Designing a small binder for a Staphylococcus aureus transglycosylase domain

This site on a transglycosylase domain-containing protein from Staphylococcus aureus poses a problem of mixed chemistry. Greasy side chains, which favor burial, lie beside arginines and a glutamate, which need water or polar partners. A 63-residue minibinder has to accommodate both.

Target sequence: LFRSNIVPFGRDYNGANISGIASASYSLFGIPPKDLSIAQSAYLIGLLQSPYDYTPYEKDGTLKSDKDLKYSIQRQHYVLKRMLIEDQITEKEYNDALKYDIKSHLLNRKKR

Starting binder sequence: MSEARSRRVRELQRRAREAAAEHGLSDLLLRVVLVEILDAKSPEQQELYLRRVENFPEDAARR

Backbone model:
Amino acid sequence: LFRSNIVPFGRDYNGANISGIASASYSLFGIPPKDLSIAQSAYLIGLLQSPYDYTPYEKDGTLKSDKDLKYSIQRQHYVLKRMLIEDQITEKEYNDALKYDIKSHLLNRKKR
Amino acid sequence: MSEARSRRVRELQRRAREAAAEHGLSDLLLRVVLVEILDAKSPEQQELYLRRVENFPEDAARR
């Protein structure tokens, strides 16, 4: 069982625990939090509920299959919808974020 | 009416804003974070999510 004294944000592409949201921004997307798109922001925040379940990476650091990625993407879509309902983004921003190809922006250790 | 809940919400918002400033989170990312934290099912989950935002390593306070 995971202990509350350790505040992980899932695993990075090396399989190491990510500590916090700023580190996750760099580990998943390679950019600082201030540069994240709406879609990337919603994806990252969507991991908060269950970072190990929703991390895009397997334990060995490779990207999950498309089938397994759909769960974190569904989570992202939920967050985007909540942002729209709470008037945090416009309908245009919401629709554009749904079309954003999040997978192509995730860092991949063995992409090449 | 719960004054204790209102104070807890304001404190969560204050801490989230401080973390956003410390880590350079965009205004949009802060808004997303607050949506998720306040939507959490329990005060314990709210605290857990907020600590993930604060990026507060377990050993940092001891050093």

All structures and binding changes here are computed, and none is confirmed by measurement. Each variant is built on and compared with the incumbent, the best design so far. Substitutions are always in the binder, and target residues are marked as such.

1. What does G24->L + D39->N do? Loop residue G24 grazes target P33 and K34, while D39 in helix 2 hydrogen-bonds to target Y78 and forms a salt bridge with target R82. Predicted binding is essentially unchanged, so the incumbent stays. L24 finds no lasting partner, and neutral N39 hydrogen-bonds to target R82, perhaps partly replacing the charge pair.

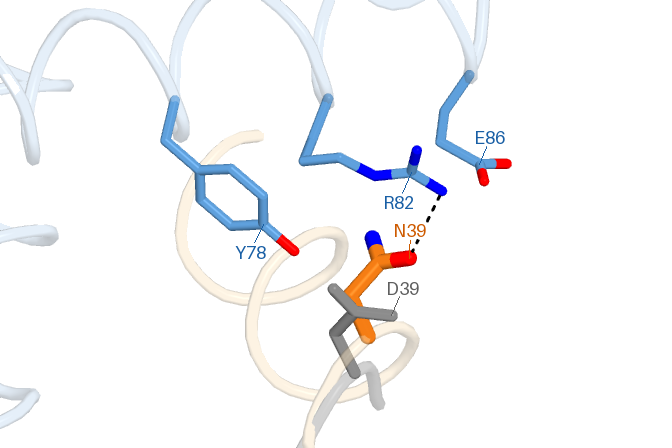
D39->N beside target Y78, R82 and E86, with the old side chain gray, the new one orange and target residues blue. Each close-up shows one of several predicted models, with close polar atoms joined by dashes; a bond that most other predictions lack is treated as absent in the text.

2. How does G24->Q + R31->L + E58->N fare? G24 skims the target, R31 in helix 2 rests against target Q88, and loop residue E58 has no regular partner. The trio is predicted to diminish binding. No reliable complex emerges, so the cause cannot be traced.

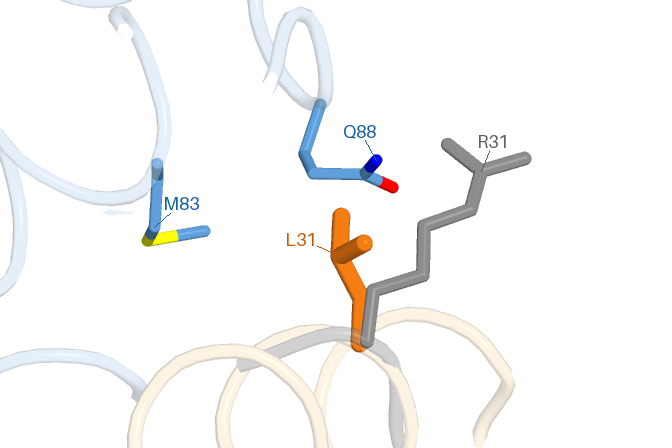
R31->L with target M83 and Q88.

3. What about V32->W + V53->K? V32 in helix 2 sits against target I45 and M83, and V53 in helix 3 against target I21. Binding is predicted to diminish, and the binder's placement becomes uncertain. A bulky ring or a charge may fit poorly in these nonpolar spots, though the two are not tested separately.

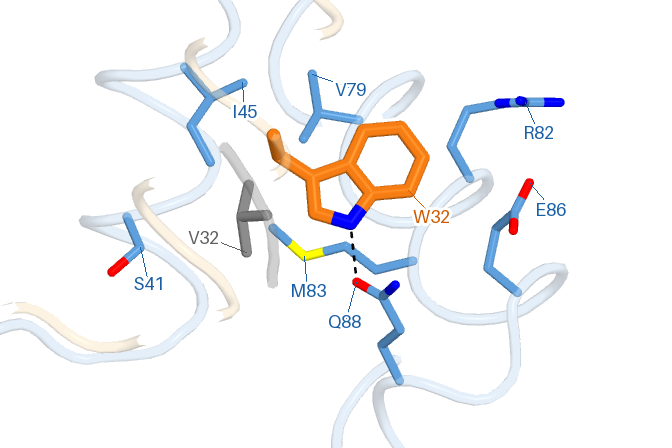
V32->W with target I45, V79 and M83 among its neighbors.

4. What follows from E36->D + R52->F? E36 in helix 2 touches target I45 and V79 and forms a salt bridge with target R75. R52 in helix 3 lies against target V7, F9, L48 and P51 and hydrogen-bonds to the backbone of that leucine. The pair is predicted to boost binding and becomes the incumbent. D36 keeps the salt bridge, while F52 spreads across target P8, F9, S19 to I21, A24 and L48, its backbone bonding to that of target I21. Burying the ring may help, but neither substitution is isolated.

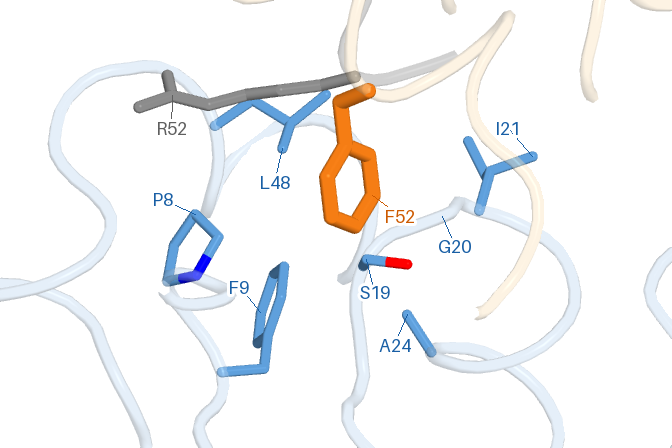
R52->F with target F9, I21, A24 and L48.

5. Where does V35->A + F52->L + F56->N lead? V35 in helix 2 contacts target R82, M83 and E86, F52 covers the patch around target I21, and loop residue F56 lacks a consistent partner. The variant is predicted to diminish binding sharply. There is no trustworthy structure, but trimming three hydrophobic side chains plausibly leaves too little to bury.

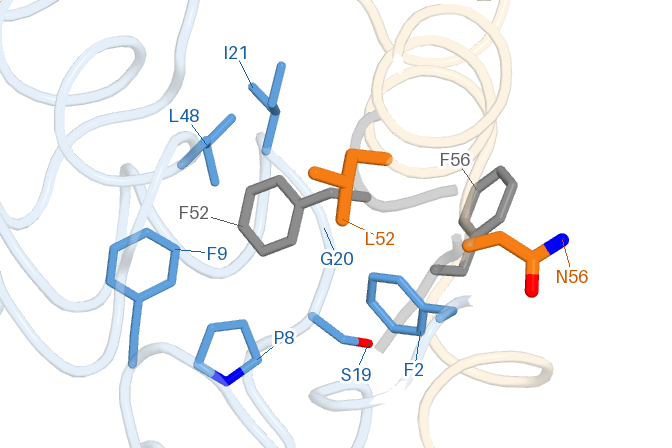
F52->L + F56->N with target F9, I21 and L48.

6. How does the site take Q45->N + F52->Y? Q45 in helix 3 brushes target Q49, and F52 reaches target F9, I21 and A24, among others. The prediction is diminished binding. N45 still only brushes its partner, while Y52 keeps the backbone bond but loses side-chain contact with those three residues. The hydroxyl may be awkward on so nonpolar a surface, although N45 could also contribute.

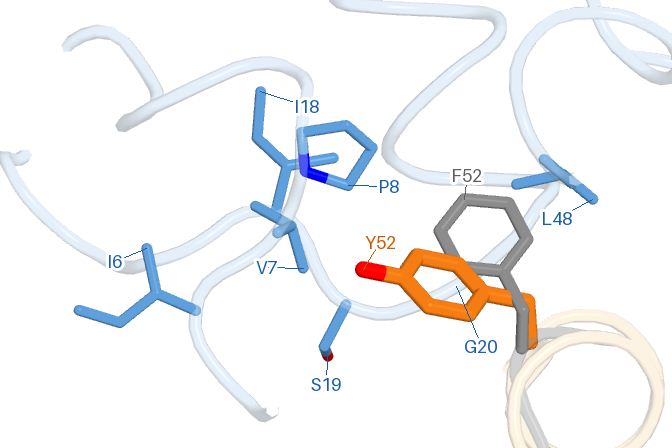
F52->Y with target P8, S19 and L48.

7. What does A60->S do alone? A60 lies in the terminal loop and makes no sustained contact with the target. The substitution is predicted to boost binding and joins the incumbent. S60 makes none either, so the contacts do not explain the gain.

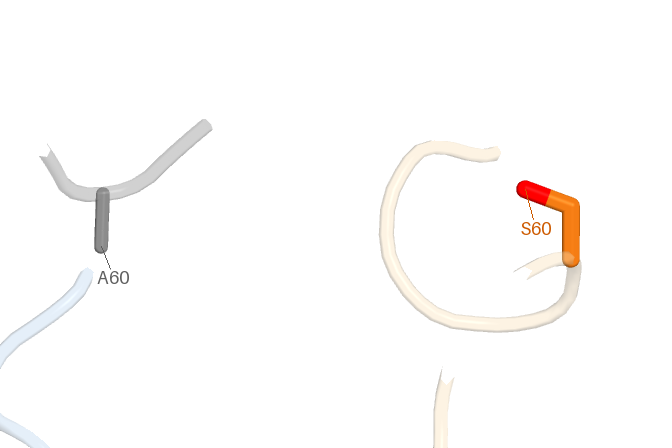
A60->S, with the old binder laid onto the new pose and no target residue near enough to draw.

8. And E58->V? In this incumbent, E58 just reaches target A22. Binding is predicted to diminish greatly. V58 has no lasting contact, and binder K41 loses a hydrogen bond to target Q49. So faint an original contact hardly accounts for the drop, which may reflect the lost charge or an altered loop.

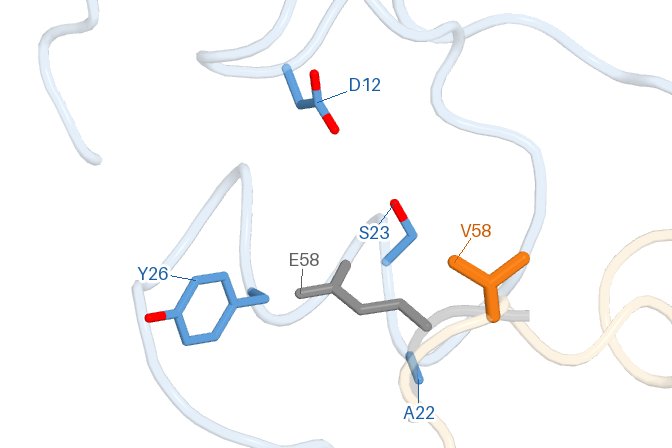
E58->V with target D12, A22, S23 and Y26.

9. What comes of L48->M + F56->Y? Binder L48 in helix 3 lightly touches target I6, L48 and P51, and F56 now rests on target I21 and A22. Together the substitutions are predicted to diminish binding. M48 settles against target P51, but Y56 only skims its two partners and binder L29 loses target I21. Poorer coverage of that isoleucine may be the cost.

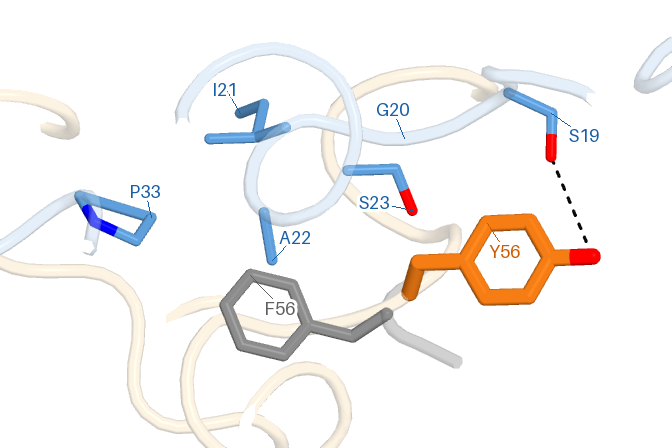
F56->Y with target I21, A22 and P33.

10. What happens with F52->L by itself? F52 contacts target F9, S19 to I21, A24, L44 and L48. This single change is predicted to diminish binding. The binder repositions, and L52 retains only target L48, losing the backbone bond as well. In this incumbent, the ring appears to hold an arrangement that leucine cannot.

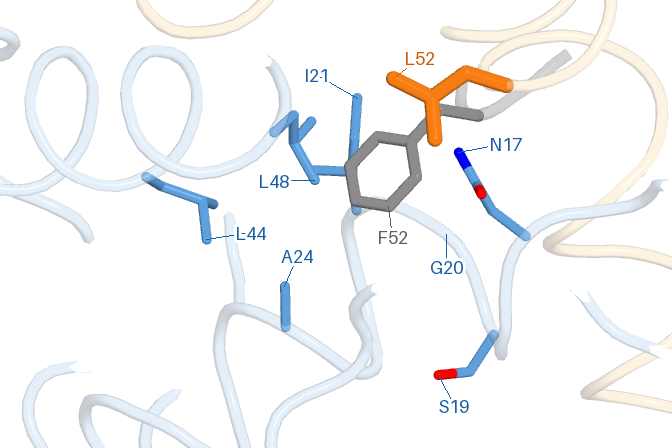
F52->L with target I21, A24, L44 and L48.

11. What is the effect of Q45->I? Here Q45 hydrogen-bonds to the backbone of target Q49. Diminished binding is predicted. I45 leans on the same residue, but its side chain cannot make that bond, and binder K41 loses its own bond there. This spot probably prefers a polar partner.

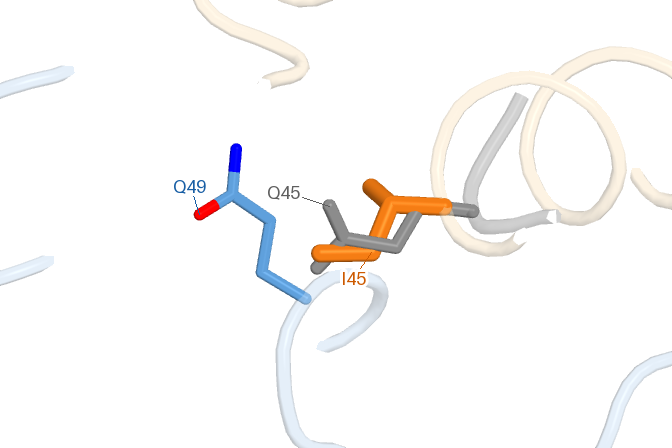
Q45->I with target Q49.

12. How does L28->H + D36->W turn out? L28 in helix 2 nestles against target I38 and S41, while D36 touches target I45 and pairs with target R75. The variant is predicted to diminish binding. H28 keeps only target I38, and W36 meets target I45 and Q49. The binder moves and its D39 loses target Y78, suggesting that the rings unseat helix 2.

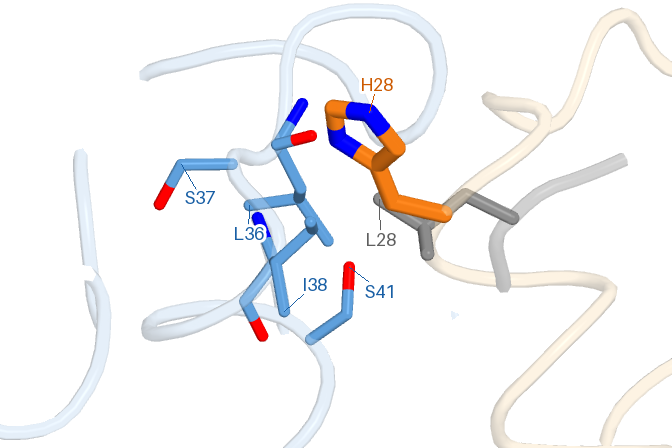
L28->H with target I38 and S41.

13. What does L38->K + L48->M + R63->Q bring? Neither L38 in helix 2 nor terminal R63 regularly meets the target, and binder L48 grazes target I6, L48 and P51. Binding is expected to diminish. K38 gains a salt bridge with target E86, M48 contacts target V7 and P51, and Q63 stays free. An exposed salt bridge may earn little, and the contacts identify no clear culprit.

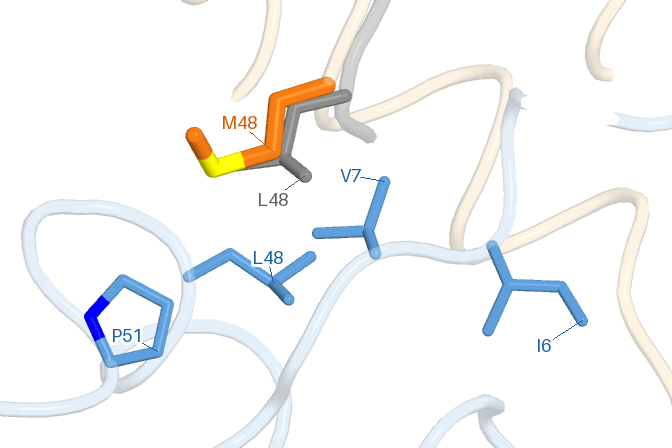
L48->M with target I6, V7, L48 and P51.

14. What does E58->N do on its own? E58 makes only glancing contact with target A22. It is predicted to diminish binding steeply. N58 has no stable partner, and binder Y49 loses a hydrogen bond to target R75. Since valine and asparagine both fare badly, the negative charge may matter indirectly.

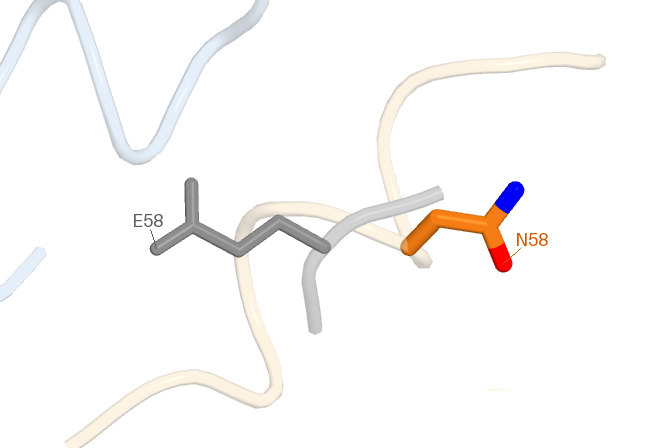
E58->N, with the old binder laid onto the new pose and no target residue within drawing range.

15. What results from D36->Q + F52->V + F56->Y? D36 touches target I45 and pairs with target R75, F52 covers its broad patch, and F56 lies on target I21 and A22. The combination is predicted to boost binding greatly and becomes the incumbent. Q36 gives up the salt bridge but reaches target V79 as well as I45. V52 touches only target I21, Y56 spans target I21 and P33, and binder R51 gains a hydrogen bond to the backbone of target I6. Because shrinking residue 52 and introducing Y56 each accompanied losses earlier, the substitutions may work by fitting together.

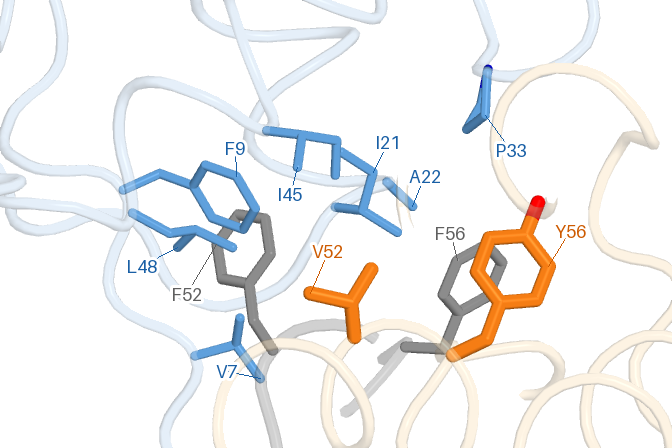
F52->V + F56->Y with target I21, A22, P33 and L48.

16. How about R31->Y + K41->L + L48->Y? R31 hydrogen-bonds to the backbone of target Q88, loop residue K41 skims target Y78, and binder L48 sits against target V7 and L48. Binding is predicted to diminish markedly. No dependable complex forms, so a lost arginine bond and crowding at position 48 are only possibilities.

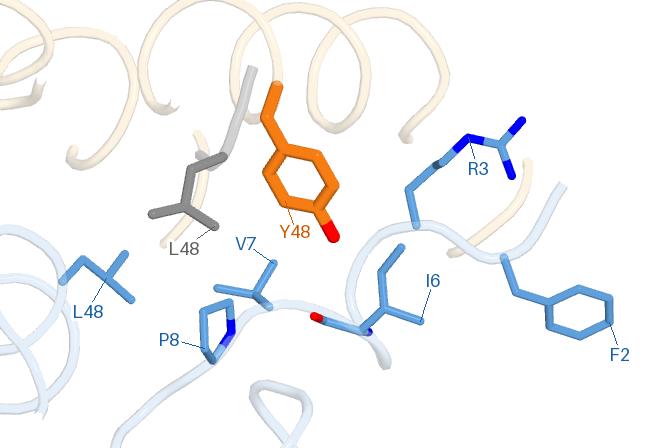
L48->Y with target I6, V7 and L48.

17. What does L29->F + K41->Q + L48->R do? L29 in helix 2 fits among target I21, P33, L36 and S41. K41 grazes target Y78, and binder L48 meets target V7 and L48. The variant is predicted to diminish binding severely. F29 touches only target I21 and I45, Q41 has no steady partner, and R48 bonds to the backbone of target L48 but loses target V7. Binder R51 also loses its bond to target I6, so both helices may sit less snugly.

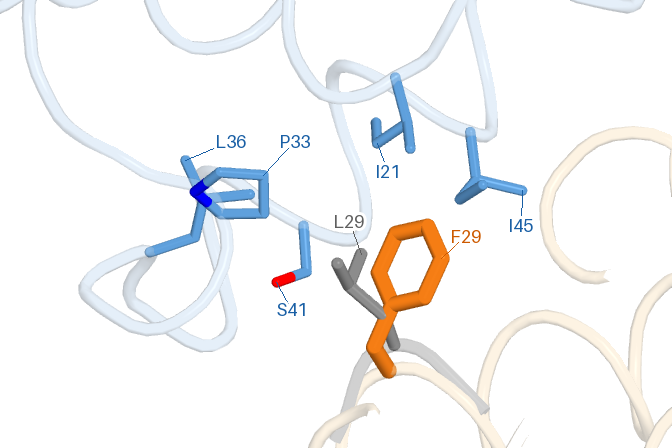
L29->F with target I21, P33, L36, S41 and I45.

The best design is variant 15, which differs from the start by E36->Q + R52->V + F56->Y + A60->S. It has a confidently modelled interface and is predicted to bind far better than the starting binder.

Its sequence: MSEARSRRVRELQRRAREAAAEHGLSDLLLRVVLVQILDAKSPEQQELYLRVVENYPEDSARR

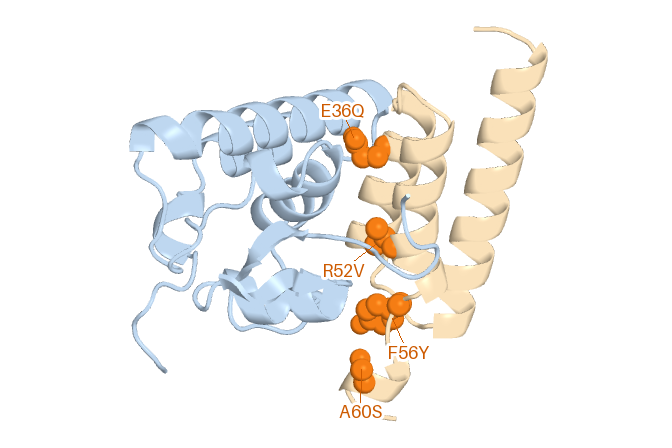
The whole final complex, with the target pale blue, the binder pale orange and side chains that differ from the start as orange spheres.

The predictions favor a binder with moderately sized nonpolar side chains at 28, 29, 32 and 35, covering target I38, I21, I45 and M83, and leucine at 48 against target V7 and L48. Polar partners border these: binder R31 for target Q88, D39 for target Y78 and R82, Y49 for target R75, and R51 and N55 for the target backbone from S4 to I6. Binder positions 36, 52 and 56 are best chosen together, with glutamine, valine and tyrosine the favored set, so a salt bridge from 36 appears dispensable. Binder Q45, E58 and S60 are favored despite little direct contact. The predictions discourage replacing E58, making position 45 greasy, or putting leucine at 52 in place of phenylalanine. They also discourage rings at 28, 29, 32, 36 and 48, although those were tried only in combinations.